Researcher: The target is a SmpA / OmlA family protein from Ohtaekwangia: MRSFNWYSVLIILLIFTSCRKSVPELKDIEVQSWMNDRNGCSGTRTATIDALKEQKRNFLGLSEMEIVQVFGKPDRNELYKRNQKFFYYYLQPAPECPTHTDNALRLAIRFNAVGLAKEISIE

The starting binder is a nanobody: QVQLVESGGGLVQPGGSLRLSCAASGIDYDFNLAGWYRQAPGKQRELVARSLSTGYTSYADSVKGRFTISRDNDKSTVYLQMNSLKPEDTAVYYCNIDWNEDGSDELNDSWGQGTQVTVSS

Structure prediction before any mutation:
Amino acid sequence: MRSFNWYSVLIILLIFTSCRKSVPELKDIEVQSWMNDRNGCSGTRTATIDALKEQKRNFLGLSEMEIVQVFGKPDRNELYKRNQKFFYYYLQPAPECPTHTDNALRLAIRFNAVGLAKEISIE
Amino acid sequence: QVQLVESGGGLVQPGGSLRLSCAASGIDYDFNLAGWYRQAPGKQRELVARSLSTGYTSYADSVKGRFTISRDNDKSTVYLQMNSLKPEDTAVYYCNIDWNEDGSDELNDSWGQGTQVTVSS
């Protein structure tokens, strides 16, 4: 009679050690194409505005590096008062695009002094 | 309006365990971010653990594998299970809960008054 299957115990332990949830991901958006539309010049990001409005709150509380993991490098990175910071991603063509939009909409992410996203707006 | 009450601190020997609790009242919403911070004398307040409403959790490198954040949304309570405690974990521990009202782009936040954890032989 086989008493104990040590491999079954190891498999169970490995499953339990994988309890970590991943960083939230963008849904219904082709992420690589979104990241590649730097400064919003190609209109790829513009087409995602409604999808972003529905899901941007999922990214509150993420660190700067986690935001970069989700959205890529920001188009603009600006210091703000009290050791805070803004990331900006153009959602419509920025001024440096061959054809730009006046007052182009941007995704704006404010990080507090400890580097956590506390505000996410489309402005 | 929103009040946070931390509990579970105390004196413990190295290698011991404590479970901190943070009970929130006055919140009618699920909270987006729950966090535990700590501040040792003469040091800056540092983030120890985060729990997002999406189920994502993250920890400071100094506590990974030893501390576990969890939440009970039905009781509006956040927990920090602290195992294998070390003298360098000695600090005042603060609960922080962030939420946003419907339609808001910015988190509102609330802080507790803190609970002392002392790890000493």
């Amino acid at each position: 009679m086989r008493s104990f299957n040590w491999y079954s115990v190891l498999i169970i332990l490995l499953i339990f050690t994988s309890c970590r949830k991943s960083v939230p991901e963008l849904k219904d958006i082709e992420v690589q194409s979104w990241m590649n539309d730097r400064n919003g010049c190609s209109g790829t990001r513009t087409a995602t505005i409604d999808a972003l409005k529905e899901q941007k709150r999922n990214f509150l509380g993420l660190s700067e590096m986690e935001i970069v993991q989700v959205f890529g490098k920001p188009d603009r990175n600006e210091l703000y008062k009290r050791n805070q910071k803004f990331f900006y991603y153009y959602l419509q063509p920025a001024p440096e695009c061959p054809t730009h939009t006046d007052n182009a909409l941007r995704l704006a992410i404010r990080f507090n002094a400890v580097g956590l996203a506390k505000e996410i707006s489309i402005e | 309006q929103v009040q946070l009450v931390e509990s579970g601190g105390g004196l413990v020997q190295p290698g011991g365990s404590l479970r901190l609790s943070c009970a929130a009242s006055g919140i009618d919403y699920d909270f987006n971010l729950a966090g535990w911070y700590r501040q040792a004398p003469g040091k800056q307040r540092e983030l120890v653990a985060r729990s997002l409403s999406t189920g994502y959790t993250s920890y400071a490198d100094s506590v990974k594998g030893r501390f576990t954040i969890s939440r009970d949304n039905d009781k509006s309570t956040v927990y920090l299970q602290m195992n294998s405690l070390k003298p360098e974990d000695t600090a005042v521990y603060y609960c922080n809960i962030d939420w946003n009202e419907d339609g808001s782009d910015e988190l509102n936040d609330s802080w507790g008054q803190g609970t002392q954890v002392t790890v000493s032989s």

With each chain numbered sequentially, how does it sit?

Modeller: Its CDR2 loop covers a patch around target P24, G61 and L62, with binder R50 and Y56 engaging target E66. In CDR3, binder D105 and L107 pair backbones with a target strand, while D98, D105 and E106 form salt bridges with target K118, K56 and R110 respectively. All structures and binding effects here are computed and would need experimental confirmation.

Researcher: What is the expected binding outcome of D105L/D109I?

Modeller: Probably diminished binding. Binder D105 bridges to target K56, while D109 only grazes target K118. The variant has no reliable pose; losing acids beside these lysines may be the cause, though the mutations cannot be separated.

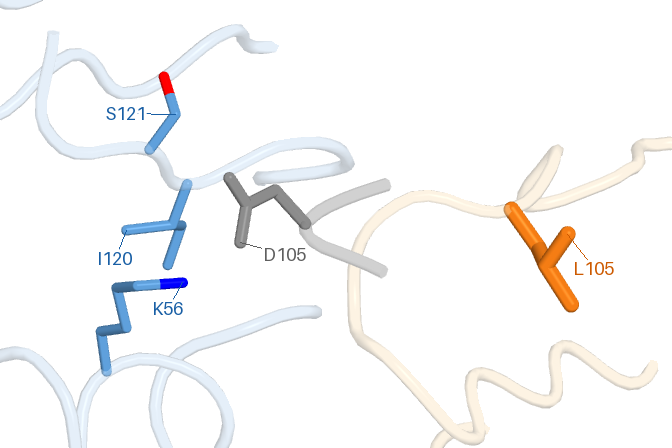
D105L overlaid on the earlier pose near target K56, I120 and S121, with the old side chain gray, the new orange and target residues blue. Throughout, dashed lines are the polar contacts of just the one model drawn; only those that persist from model to model count as bonds in the text.

Researcher: Is N96R an upgrade over the working design?

Modeller: No, it is a predicted sideways move. Binder N96 hardly reaches target K118. Arginine puts a like charge beside that lysine, which loses its bridge to binder D98 and packing with L107. The contacts don't explain why this is tolerated. N96 stays.

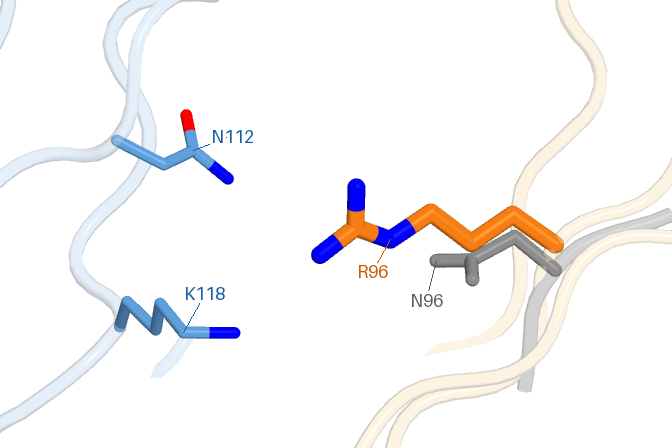
N96R near target N112 and K118.

Researcher: Is L33I worth pursuing?

Modeller: Not for binding, which is computed as unchanged. In CDR1, leucine rests against target G61, and isoleucine also reaches target L60. The similar hydrophobic side chains seem interchangeable, and L33 stays.

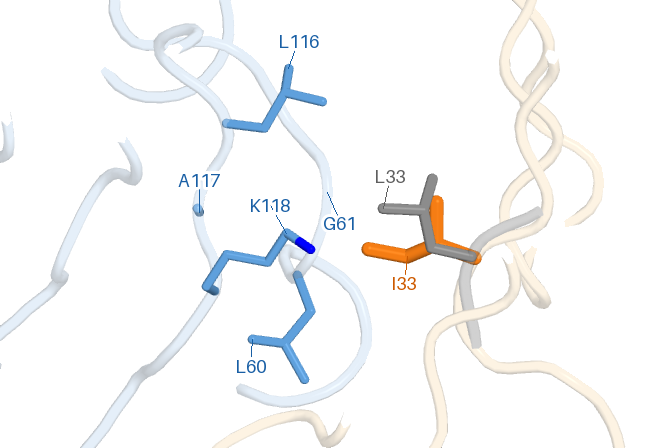
L33I near target L60, G61 and L116.

Researcher: True or false: with L52Y, the binder no longer binds as well as the working design.

Modeller: True, it is predicted to bind far less well. Binder L52 lies against target G61 and L62, and tyrosine leaves no dependable pose. Its ring may be too bulky so near the target backbone.

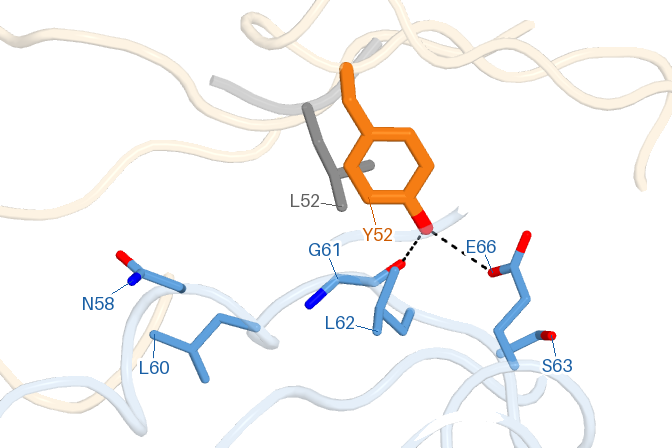
L52Y near target N58, G61 and L62.

Researcher: What should we expect from E106K/L107W?

Modeller: Probably weaker binding. Binder E106 pairs with target R110, and L107 nestles against target L60 and K118. The variant's placement is uncertain; lysine could repel R110, or tryptophan could crowd the strand.

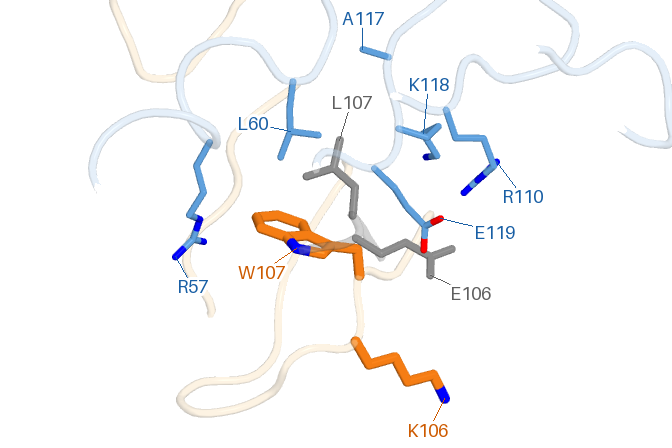
E106K/L107W near target L60, R110, K118 and E119.

Researcher: Is R50N/L107Y an upgrade?

Modeller: No, it is a large predicted downgrade, without a trustworthy pose. Binder R50 bridges to target E66, hydrogen-bonds to the G61 backbone and leans on L116. Asparagine lacks that reach and charge, while tyrosine may fit poorly in binder L107's place.

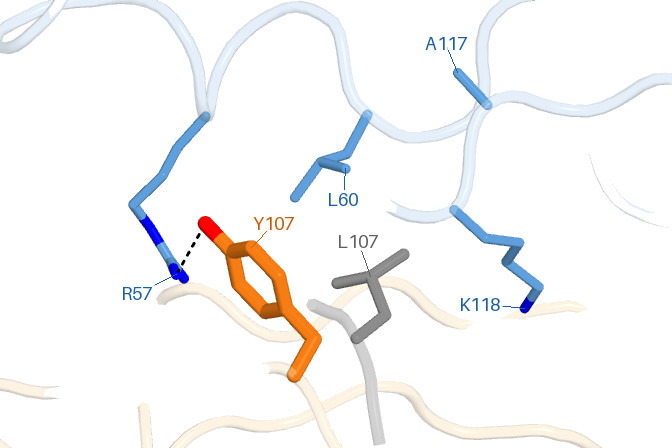
L107Y near target R57, L60 and K118.

Researcher: Is S53G/D109E worth pursuing?

Modeller: Yes, it is predicted to bind better and becomes the working design. Where binder D109 only brushes target K118, the longer glutamate forms a salt bridge. Binder position 53 makes no lasting contact either way. The bridge is a plausible reason, but this step doesn't isolate it.

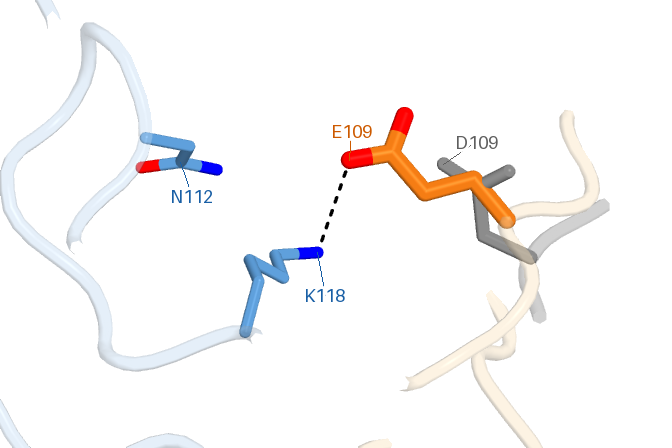
D109E near target N112 and K118.

Researcher: True or false: adding N32F/L52R weakens binding.

Modeller: True, predicted binding falls sharply, and no clear pose emerges. Binder N32 in CDR1 only skims target R57, whereas L52 sits against target G61 and L62. A long, charged arginine may suit that patch badly, though phenylalanine could contribute.

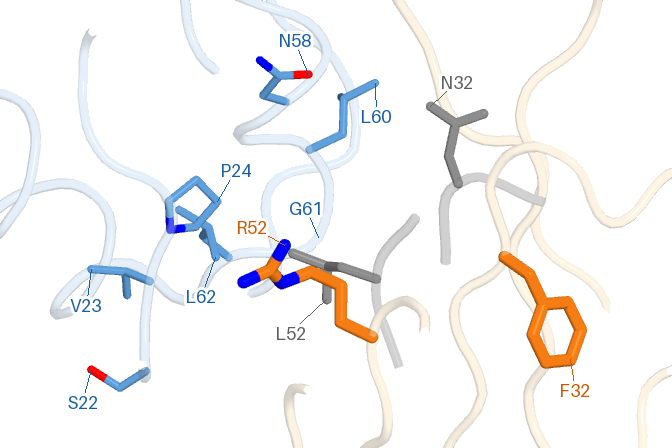
N32F/L52R near target P24, N58, G61 and L62.

Researcher: What is the expected outcome of L52E/L107Y?

Modeller: Probably much diminished binding. The binder gives up leucines that cover target G61, L62, L60 and K118, and cannot be placed reliably. Burying an acid or accommodating a larger ring could each be costly.

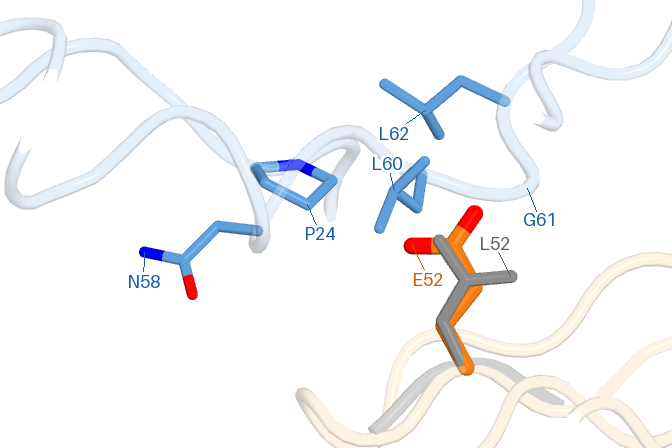
L52E overlaid on the earlier pose near target G61 and L62.

Researcher: Is D98G an upgrade over the working design?

Modeller: Yes, it is a predicted upgrade and is carried forward. Binder D98's bridge to target K118 disappears, and glycine makes no stable contact. However, binder N100 now meets target L60, while binder E106 gains packing and L107 another hydrogen bond with K118. With E109 already pairing with that lysine, D98 may be dispensable, and glycine may let CDR3 settle closer.

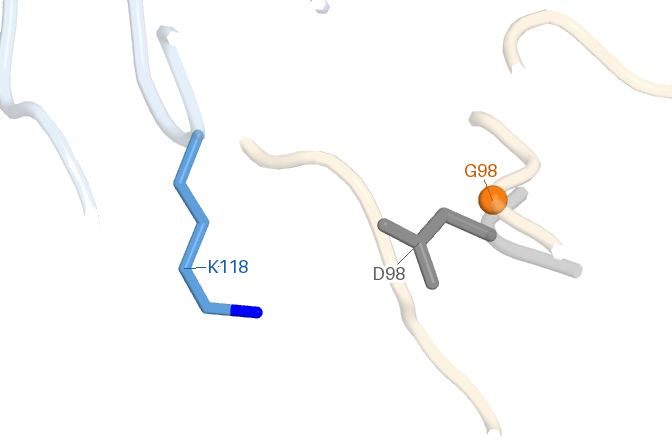
D98G near target K118.

Researcher: Is L33K/Y56A/L107G worth pursuing?

Modeller: No, it is expected to bind far worse. Binder L33 makes only glancing contact by now, but Y56 spans target S22, V23, P24, L62 and E66, and binder L107 covers target L60 and K118. Stripping those two side chains plausibly explains the lack of a settled pose, although the lysine may matter too.

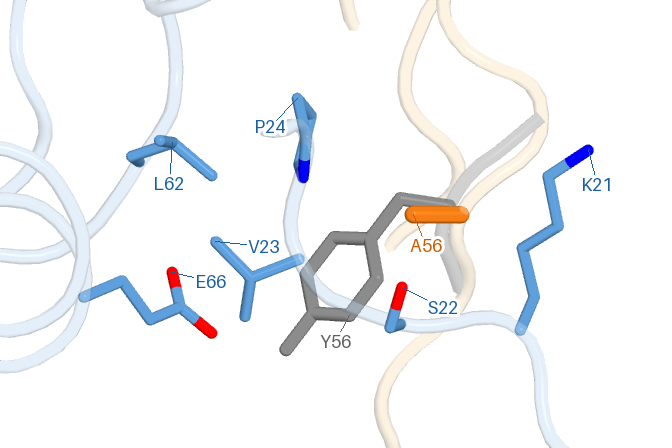
Y56A overlaid on the earlier pose near target S22, V23, P24, L62 and E66.

Researcher: True or false: R50Q/E106Q binds less well than the working design.

Modeller: True, modelled binding is weaker. Binder Q50 keeps the hydrogen bond to target G61, and Q106 still touches target E119. But the salt bridges from binder R50 to target E66, and from binder E106 to target R110 and K118, are gone. Polarity alone seems insufficient at one or both positions.

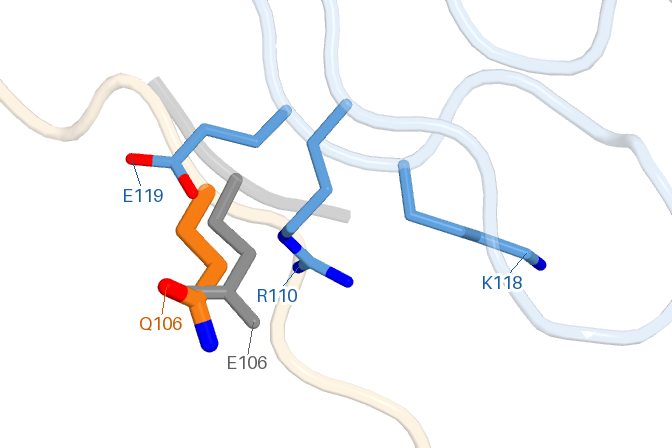
E106Q near target R110, K118 and E119.

Researcher: What should we expect from D30E/N100L/N108D?

Modeller: Probably improved binding, so all three join the working design. Binder L100 lies against target R57 and L60 as asparagine did, and may better match their nonpolar portions. Binder positions 30 and 108 make no persistent contact, though D108 adds negative charge toward a basic site. Binder E109 loses a hydrogen bond to target N112. No single mutation can take the credit.

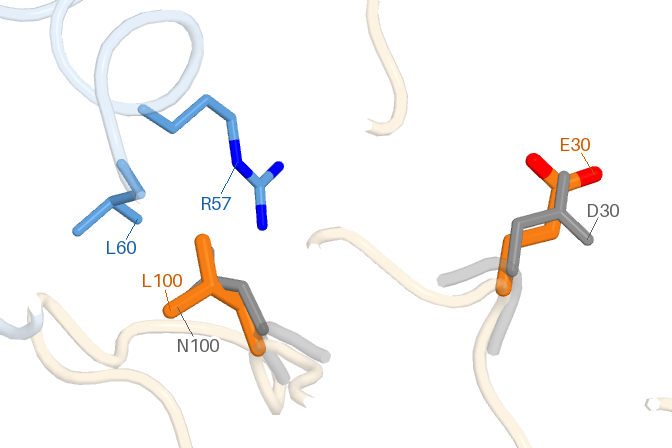
N100L and D30E, with target R57 and L60.

Researcher: Is R50Q/E106Y/E109S an upgrade?

Modeller: No, it is a steep predicted downgrade. The replaced residues form salt bridges with target E66, R110 and K118 respectively. No convincing pose remains, which suggests that these charge pairs collectively help position the binder.

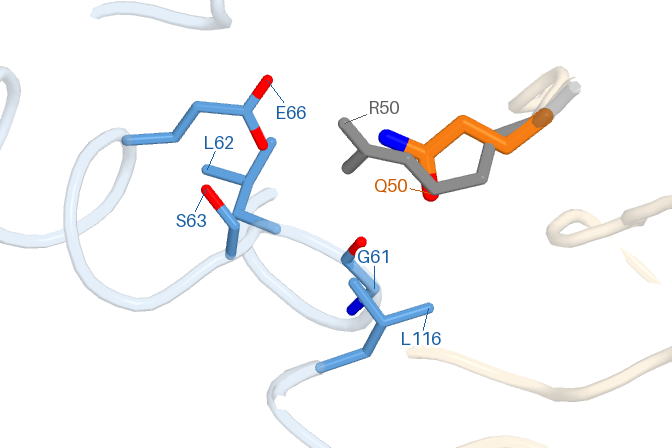
R50Q overlaid on the earlier pose near target G61, E66 and L116.

Researcher: Is G55L/Y56I worth pursuing?

Modeller: No, it is computed to bind worse. Binder G55 scarcely meets target K21; leucine reaches target P24, while binder T54 loses its hold on P24 and N58. Binder I56 only grazes the surface tyrosine covered and lacks its hydrogen bond to target E66. Gains elsewhere, including a bridge from binder E106 to target K118, apparently don't compensate.

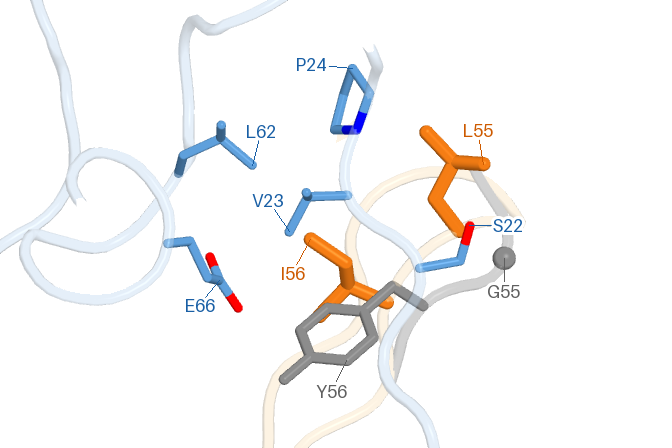
G55L/Y56I near target S22, P24, L62 and E66, with the old binder overlaid on the new pose.

Researcher: True or false: with T54V, the binder no longer holds the target as well.

Modeller: True, the predicted loss is large. Binder T54 rests on target P24 and N58, but valine makes no sustained contact. Binder Y56 also loses target L62 and its hydrogen bond to E66. Since valine is about threonine's size, the hydroxyl may help maintain the loop's seating.

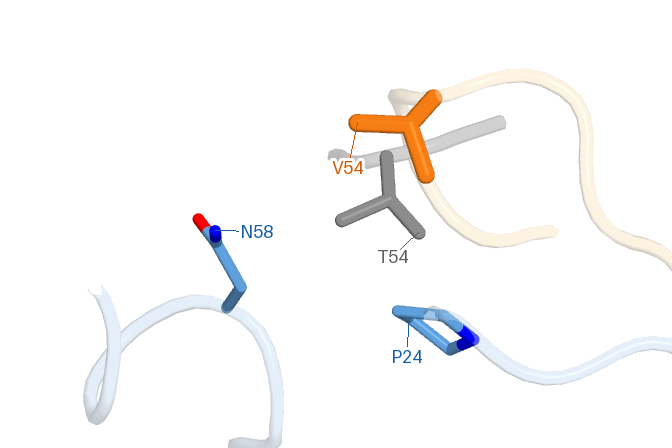
T54V, with target P24 and N58.

Researcher: What is the expected binding outcome of T54E?

Modeller: Probably greatly diminished binding. Glutamate also loses target P24 and N58. CDR2 finds other contacts, but binder L52 and Y56 both leave target L62. Together with valine, this suggests the position needs both small size and polarity.

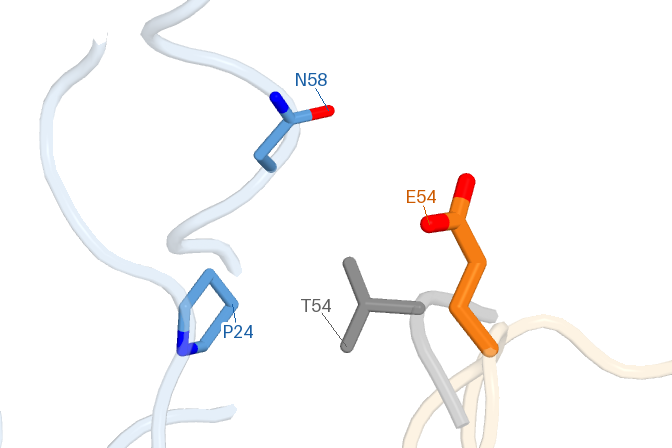
T54E, with target P24 and N58.

Researcher: Which design comes out best overall?

Modeller: The one carrying D30E/S53G/D98G/N100L/N108D/D109E, with a confidently modelled interface and far better predicted binding than the start: QVQLVESGGGLVQPGGSLRLSCAASGIDYEFNLAGWYRQAPGKQRELVARSLGTGYTSYADSVKGRFTISRDNDKSTVYLQMNSLKPEDTAVYYCNIGWLEDGSDELDESWGQGTQVTVSS

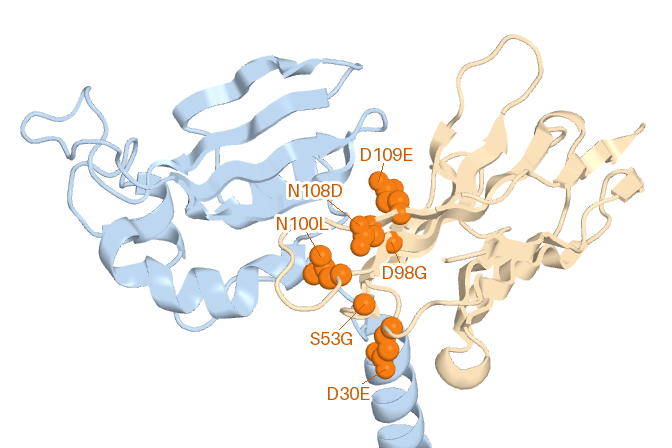
The final complex, with the target pale blue, the binder pale orange and side chains that differ from the start as orange spheres.

Researcher: What does this target want from a binder?

Modeller: The predictions favor a closely fitted CDR2: R50 for target E66 and G61, leucine at 52 against target G61 and L62, small polar T54 against target P24 and N58, and aromatic Y56 reaching from target S22 to E66. In CDR3, they favor backbone pairing through D105 and L107, leucines at 100 and 107 beside target L60, and acids at 105, 106 and 109 facing target K56, R110 and K118. With E109 present, glycine is preferred to another acid at 98. They argue against bulk at 52 and against valine or glutamate at 54. Combined mutations also caution against adding charge at 52, neutralizing the remaining salt bridges, shrinking Y56 or resizing L107.